# Designing an antibody Fv against heat shock protein 15

The target was heat shock protein 15 from Pseudomonadota, with this sequence: MRLDKWLWAARFYKTRRLATDEINKGRVKVNGSEAKPARNVAVGDLLTIRKLQTIFEVEVRQLIEQRGPASVATTMYTETDESIKRREHERELRRLSPQPSSETLTSRDKRRLRDVKQGKIF

The starting binder was an antibody Fv, made of a VH and a VL chain: VH: EVKLVESGGGLVQPGGSLTLSCATSGFIFSLRHMYWVRQTPEKRLEWVAYIAPDGSASYYSDAVKGRFTISRDNAKNTLFLQMSRLKSEDTAVYYCARHSYGALYYWGQGTSVTVSS VL: DVVMTQTPLSLPVSLGDQASISCRSSQSLLELNTKNLLHWYLQKPGQSPKLLIYKVSNRASGVPDRFSGSGSGTDFTLKISRVEAEDLGVYFCSQDIGNFRVTFGGGTKLEIK

Backbone model:
């Protein structure tokens, strides 16, 4: 089954054309390597899908060629523990990032933010 | 730490009903494929049911289809197995399990169900 | 369905021995889904099963390197290079072919002579 078709069927992209474009931009890797839209995927393959603000790492569970309802799509893959941890870590970094506001960060918040950026805590 | 704790087992007469629960913690439950697996008195392991992360799809072994219902409450991080029209063949220790990396990576301690007249 | 057959059913050993457990599938796992979704579990006395090896040869977290898995198609083997007391229990193989069904072997009891 083609990579671009799988990504569309699993609902990572709204259209197959968009899936193809994103693969050609190098935003999708299969088992750690850049891939072409026509690359065949297999059950157990590890996909890295770079989106604008986040990176998904998923394992292929099913090869369904039709784009069905969301209930079918959710069965087609499982996200890795590492991917979930990384996404939650990145979400916490964005929550703690300095922004224009009426409130000043405490010394504890500043220290924690530095530690998160340096990878000392998650 | 990943934790799965089953409860609700007991002694039931044939034809009776029972609902098992699996309380989870230490991971994002709503993102996980979940399973019920049972171990018979002969120590054989048998798959019982599967449920998708959002609860939108579920599948059953032929032995329990039509009698058992798997469900989940993602707000409470809890998996359920509703069992009806129980038979002596349903006597087993029931485990909930979390799927990861193509396998049933984490298992609970199990809860015992005995179906006996 | 895919039937998983384990041999032997009971494997008596002395501590320090090498042990070998066989698992055979009724259908080629390569033909079914291409990734040899064949796994091994250990159930120690009084405990639930724990994942030992996934996808034929990958050790789960915390599993010592004296455990190794191999095989393809229909024939799979779990080896323990030097059996220790904490290795005693029942070993199960299983397959998951991505169709929501999991089937298990009948188990192999590793026990002291």
């Amino acid at each position: 089954m083609r990579l671009d078709k799988w990504l569309w069927a699993a609902r990572f992209y709204k259209t197959r054309r968009l899936a193809t474009d994103e693969i050609n931009k190098g935003r999708v890797k299969v088992n750690g390597s850049e891939a072409k839209p026509a690359r065949n995927v297999a059950v157990g393959d590890l996909l890295t899908i770079r989106k604008l603000q986040t990176i998904f790492e998923v394992e292929v569970r099913q090869l369904i060629e039709q784009r069905g309802p969301a209930s079918v799509a959710t069965t087609m893959y499982t996200e890795t523990d590492e991917s979930i941890k990384r996404r939650e870590h990145e979400r916490e970094l964005r929550r703690l990032s300095p922004q224009p506001s009426s409130e000043t960060l405490t010394s504890r918040d500043k220290r924690r933010l530095r530690d998160v950026k340096q990878g000392k805590i998650f | 730490e990943v934790k799965l704790v089953e409860s609700g087992g007991g002694l039931v007469q044939p034809g009776g009903s029972l609902t098992l629960s699996c309380a989870t913690s230490g991971f994002i439950f709503s993102l996980r494929h979940m399973y019920w697996v049972r171990q018979t008195p002969e120590k054989r392991l048998e798959w019982v049911a599967y449920i998708a992360p959002d609860g939108s799809a579920s599948y059953y072994s032929d032995a329990v289809k039509g009698r058992f219902t798997i469900s989940r409450d993602n707000a409470k991080n809890t998996l359920f197995l509703q069992m009806s029209r129980l038979k002596s063949e349903d006597t087993a220790v029931y485990y909930c399990a979390r799927h990861s990396y193509g396998a049933l990576y984490y298992w609970g301690q199990g809860t015992s169900v005995t179906v006996s007249s | 369905d895919v039937v998983m057959t384990q041999t032997p059913l009971s494997l008596p050993v002395s501590l320090g021995d090498q042990a070998s457990i066989s698992c055979r599938s009724s259908q080629s796992l390569l033909e079914l889904n291409t990734k040899n979704l064949l796994h091994w579990y250990l159930q120690k006395p009084g405990q639930s099963p724990k994942l030992l090896i996934y996808k034929v040869s990958n050790r789960a977290s915390g599993v010592p390197d004296r455990f190794s898995g191999s095989g393809s198609g229909t024939d799979f083997t779990l080896k323990i290079s030097r059996v220790e007391a904490e290795d005693l229990g029942v070993y199960f193989c299983s397959q998951d072919i991505g169709n929501f069904r999991v089937t298990f072997g009948g188990g192999t009891k590793l026990e002291i002579k």

Residues are numbered sequentially along each chain, not by an antibody scheme, and binder residues carry a VH or VL label. The site combined helices, strands and loops, and much of it was charged. In the starting model, VH Ile28 and VH Leu31 lay against a target helix at Ile84, while VH Arg32 and VH Arg98 formed salt bridges with target Asp81. VH His33 rested on target Thr75 and Thr78, and VH His99 on target Arg61. VL Lys35 and VL Lys55 paired with target Asp45 and Glu59, respectively.

Each round tested one or two substitutions on the running best. All structures and binding changes described here were computed, and none was checked by experiment.

Round 1. Relative to the starting design, lysine in place of VH Arg32 seemed to leave predicted complex formation about the same. In CDR-H1, the arginine had paired with target Asp81, hydrogen-bonded to the backbone of target Glu79 and leaned on target Ile84. Lysine kept only the salt bridge, while VH Asp54 gained a hydrogen bond to target Thr74. The positive charge may have been the useful part, or the new bond may have offset the losses. The starting design remained the running best.

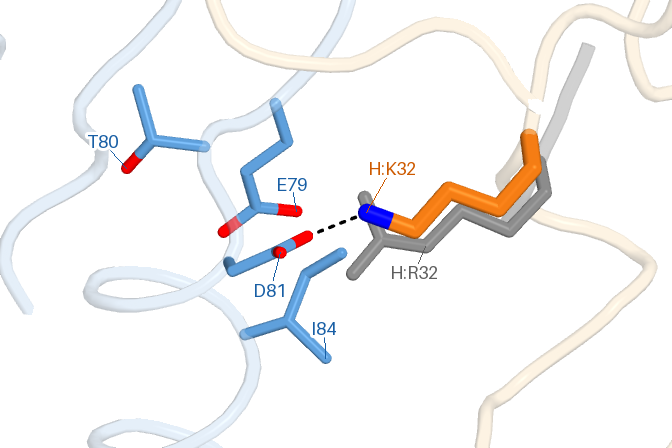
Lysine (orange) in place of VH Arg32 (gray), with target Glu79, Thr80, Asp81 and Ile84 in blue. Each close-up shows one of several predicted models, with close polar atoms joined by dashes; the description keeps to bonds found in a majority of the models.

Round 2. With histidine in place of VH Ala57, the modelled interaction was greatly reinforced. The alanine, in CDR-H2, had only grazed target Ser71 and Thr75, whereas histidine settled against both and against target Val72. Its ring probably covered a stretch of helix that a methyl group could hardly reach, while being polar enough to suit the hydroxyl groups there. Elsewhere, VL Asn33 came to rest on target Leu63, and VH Ser56 eased away from target Ser71. This design became the running best.

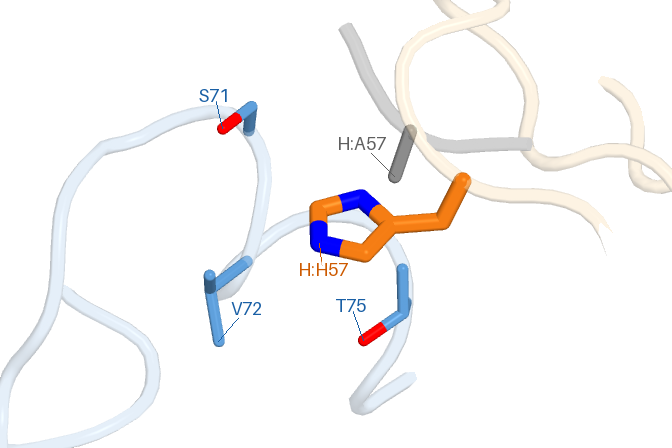
Histidine in place of VH Ala57, with target Ser71, Val72 and Thr75.

Round 3. Relative to the running best, asparagine in place of VH Arg98 weakened the predicted association. The arginine, at the base of CDR-H3, had formed a salt bridge with target Asp81, and the shorter, neutral asparagine made no lasting contact with the target. Losing that charge pair was the likely cost, and a new contact between VL Leu37 and target Gly44 did not make up for it. The arginine stayed.

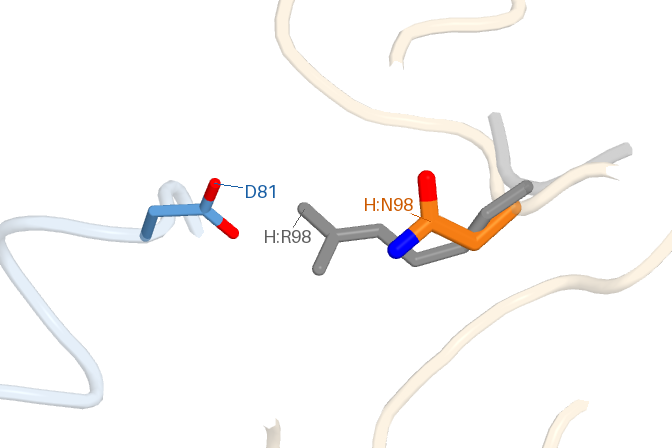
Asparagine in place of VH Arg98, with target Asp81.

Round 4. Threonine in place of VL Lys55 was predicted to be roughly neutral for binding. From CDR-L2, the lysine had paired with target Glu59 and hydrogen-bonded to the backbone of target Gly44, and threonine did neither. VL Lys35 also rearranged, giving up its salt bridge with target Asp45 for a hydrogen bond to target Asn31 and contact with target Gly44. Those gains may have compensated, or the lost charge pairs may have been worth little. The running best was unchanged.

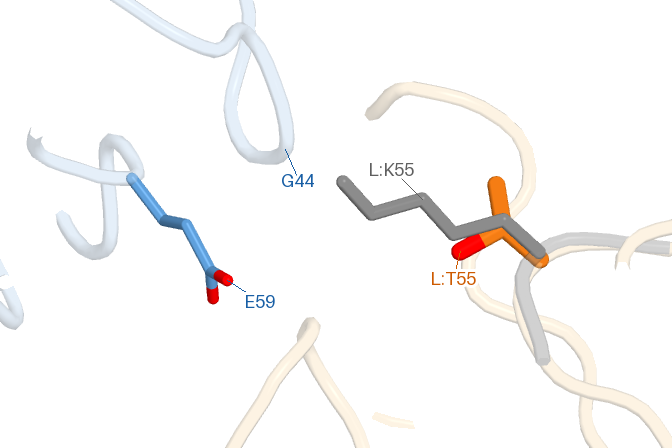
Threonine in place of VL Lys55, with target Gly44 and Glu59.

Round 5. Threonine in place of VH Ile28, together with aspartate in place of VH Ser56, appeared to make little difference to modelled complex formation. In CDR-H1, the isoleucine's packing against target Ile84 and Glu88 gave way to a hydrogen bond from threonine to that glutamate. In CDR-H2, aspartate sat more closely against target Ser71 than serine had. The changes may have balanced, or each may have been small. Neither was carried forward.

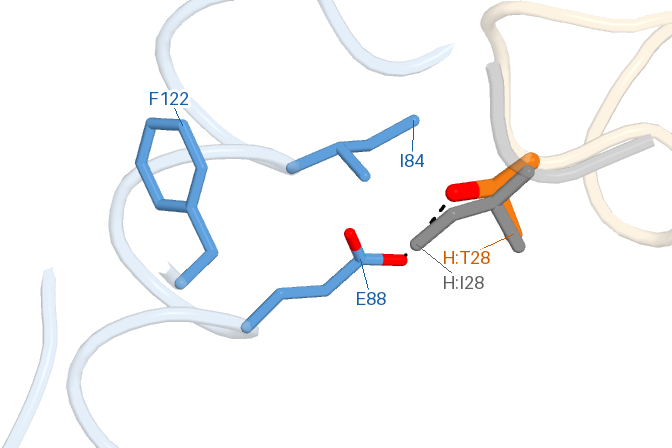
Threonine in place of VH Ile28, with target Ile84, Glu88 and Phe122.

Round 6. With valine in place of VH Ile28 and glycine in place of VL Leu37, the computed interaction was essentially undisturbed. Valine, one carbon smaller, still met target Ile84 but no longer reached target Glu88. In CDR-L1, glycine lost the leucine's contact with target Val43. VL Lys35 also lost its backbone hydrogen bond with that valine and its salt bridge with target Asp45, and VL Asp96 parted from target Arg61. The contacts did not explain why so many losses cost so little. Both substitutions were set aside.

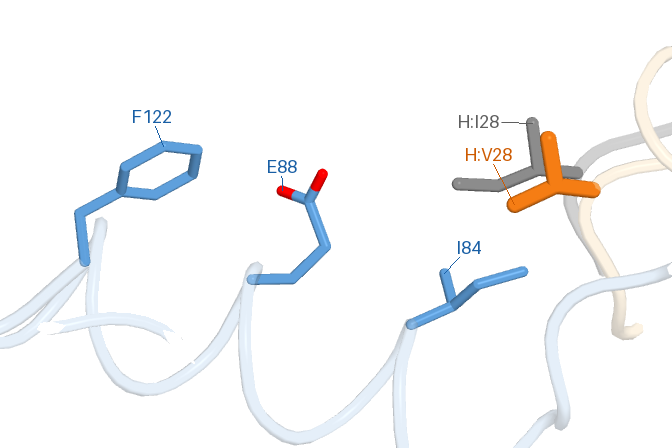
Valine in place of VH Ile28, with target Ile84, Glu88 and Phe122.

Round 7. Relative to the running best, serine in place of VL Glu31 strengthened the predicted association. Neither residue made steady contact with the target, but their CDR-L1 neighbors gained some: VL Leu32 formed a backbone hydrogen bond to target Asn40, and VL Lys35 lay against target Ala42. The effect was probably indirect. A small, neutral residue may have let the loop sit better, or eased repulsion from a site rich in acidic side chains. The serine joined VH His57 in the running best.

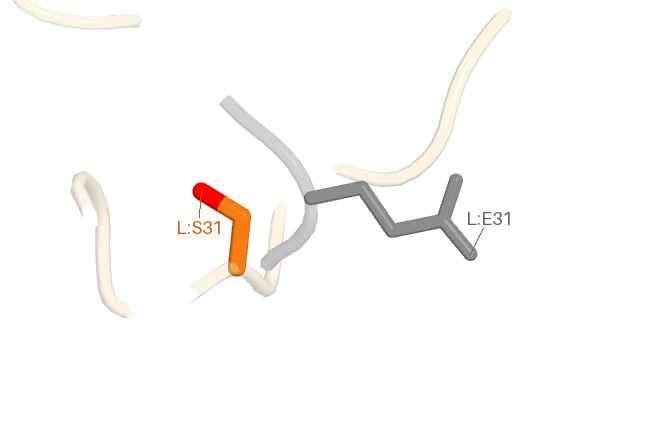
Serine in place of VL Glu31, with no target residue near enough to be drawn.

Round 8. Alanine in place of VH Leu31, combined with histidine in place of VH Tyr101, was predicted to be detrimental to binding. The CDR-H1 leucine had packed against target Ile84, which alanine only brushed. In CDR-H3, the tyrosine's backbone hydrogen bond to target Glu59 faded to a marginal contact with histidine. VH Ile28 also lost contact with target Glu88, and VH Asp54 with target Ser71. Thinner hydrophobic cover on the target helix was a plausible cause, but neither substitution was tested alone. Both were discarded.

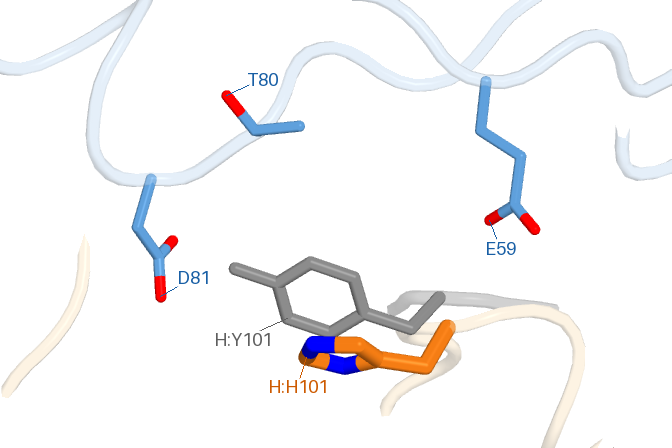
Histidine in place of VH Tyr101, with target Glu59, Thr80 and Asp81.

Round 9. Relative to the running best, aspartate in place of VH Tyr50 seemed to disfavor complex formation in the model. This CDR-H2 tyrosine had lain just within reach of target Arg61 and Thr75. Aspartate formed a salt bridge with that arginine, but VL Asp96 lost its own, so the arginine merely changed partners. Crowding a second acid around it, or removing an aromatic ring that supported nearby loops, could have accounted for the decline. The tyrosine was kept.

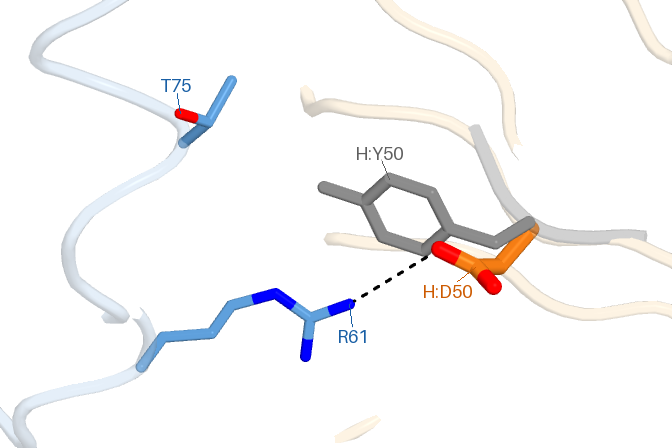
Aspartate in place of VH Tyr50, with target Arg61 and Thr75.

Round 10. With threonine in place of VH Ile28 and aspartate in place of VH Ser56, now on a design carrying VL Ser31, the predicted interaction was again largely undisturbed. This time threonine only skimmed target Ile84 and Glu88, where isoleucine had fitted closely, and aspartate was as loosely engaged with target Ser71 as serine had been. The contacts gained in round 5 were absent and the outcome was similar, which suggested that they had mattered little. The running best stood.

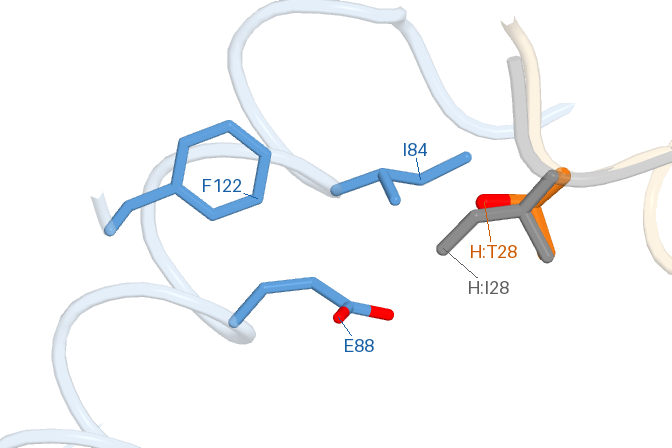
Threonine in place of VH Ile28, shown beside target Ile84, Glu88 and Phe122.

Round 11. Threonine in place of both VH Tyr101 and VL Ile97 strengthened the computed association. VH Thr101 lacked the tyrosine's backbone hydrogen bond to target Glu59, keeping only a faint contact. In CDR-L3, VL Thr97 just reached target Val43, whereas isoleucine had made no steady contact, and VL Phe100 shifted from target Arg61 to target Thr75. These changes offered no clear explanation, and neither substitution could be credited alone. The same hydrogen bond had vanished in round 8 with the opposite outcome, so it was apparently not decisive. Both threonines entered the running best.

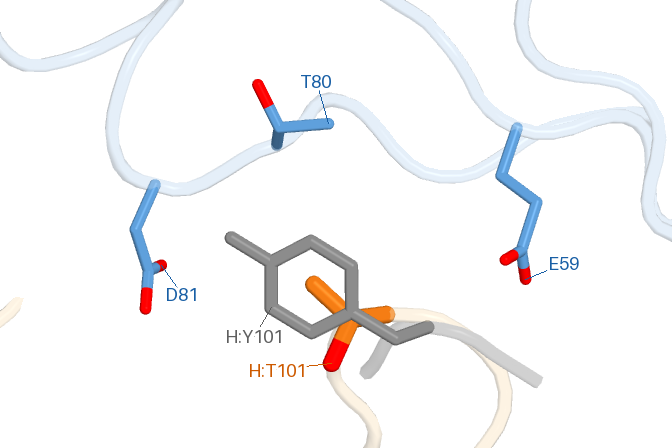
Threonine in place of VH Tyr101, with target Glu59, Thr80 and Asp81.

Round 12. Glutamate in place of VH His57, together with arginine in place of VH Ser100, was predicted to be highly detrimental to binding. Glutamate held on to target Thr75 but lost the histidine's contacts with target Ser71 and Val72. In CDR-H3, where serine had scarcely met the target, arginine formed salt bridges with target Asp81 and Glu82. Given round 2, losing the histidine was the likelier cause, although the bulky arginine may have carried a cost of its own. Neither substitution was kept.

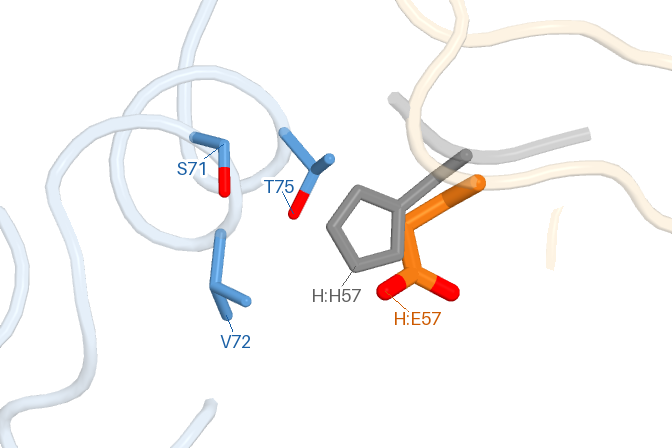
Glutamate in place of VH His57, with target Ser71, Val72 and Thr75.

Round 13. Relative to the running best, lysine in place of VH Ser56 seemed to leave predicted complex formation much as it was. The longer side chain lay against target Ser71, which serine had hardly touched, and VH His57 gained a hydrogen bond to the same residue. Taken with the aspartate variants, this suggested a position with little preference for charge. The serine stayed.

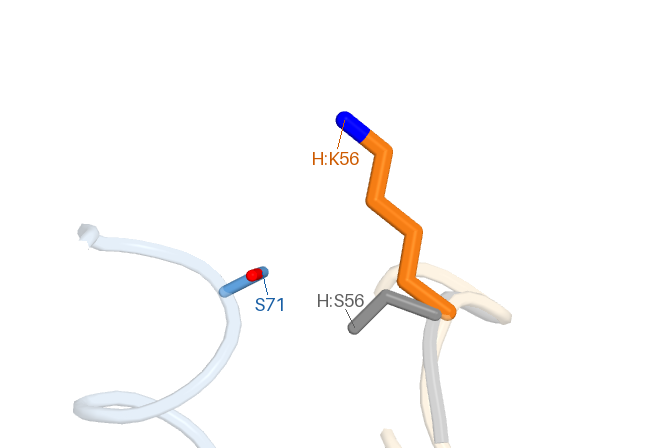
Lysine in place of VH Ser56, with target Ser71.

Round 14. With leucine in place of VH Tyr106, the modelled interaction was about as strong as before. The tyrosine, at the end of CDR-H3, had made only glancing contact with target Asp81, and leucine made none that lasted, so there was probably little to lose. VH His33 gained a hydrogen bond to target Thr78, and VH Thr101 settled against target Glu59 and Thr80, without evident benefit. The substitution was not carried forward.

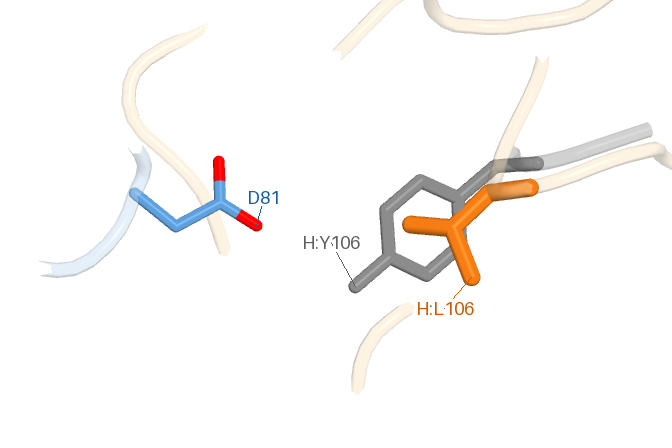
Leucine in place of VH Tyr106, with target Asp81.

The overall best was the design from round 11, which differed from the start by VH His57, VH Thr101, VL Ser31 and VL Thr97. It was predicted to bind far better than the starting Fv, and its interface was modelled with confidence.

Its sequence was: VH: EVKLVESGGGLVQPGGSLTLSCATSGFIFSLRHMYWVRQTPEKRLEWVAYIAPDGSHSYYSDAVKGRFTISRDNAKNTLFLQMSRLKSEDTAVYYCARHSTGALYYWGQGTSVTVSS VL: DVVMTQTPLSLPVSLGDQASISCRSSQSLLSLNTKNLLHWYLQKPGQSPKLLIYKVSNRASGVPDRFSGSGSGTDFTLKISRVEAEDLGVYFCSQDTGNFRVTFGGGTKLEIK

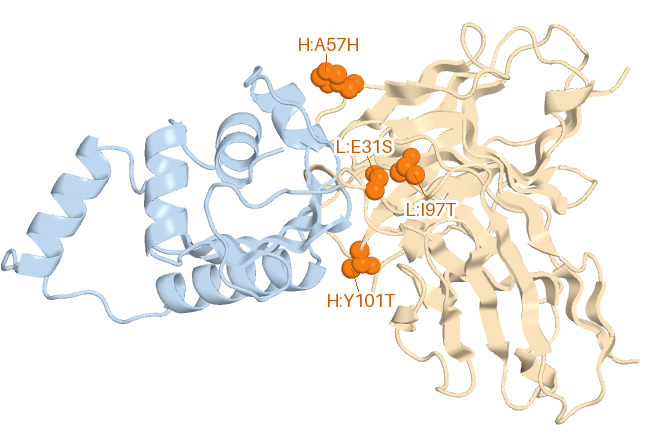
The final complex, with the target in pale blue, the binder in pale orange and the side chains that differ from the start as orange spheres.

Against this target, the predictions most clearly favored histidine at VH 57, covering target Ser71, Val72 and Thr75, and arginine at VH 98, paired with target Asp81. They also favored a small, neutral serine over glutamate at VL 31, and threonines at VH 101 and VL 97 as a pair. A hydrophobic leucine at VH 31, against target Ile84, looked worth keeping, though it was never tested alone. The rings of VH His33, VH His99 and VL Phe100 contacted the target in both the starting and final models, but were never varied.

There was more freedom at VH 28, VH 56, VH 106, VL 37 and VL 55, and either arginine or lysine served at VH 32. The predictions argued against giving up the ring at VH 57, removing the positive charge at VH 98, or placing aspartate at VH 50 when target Arg61 already had a partner. They gave no support to adding salt bridges for their own sake, since both designs that introduced new ones were predicted to bind worse.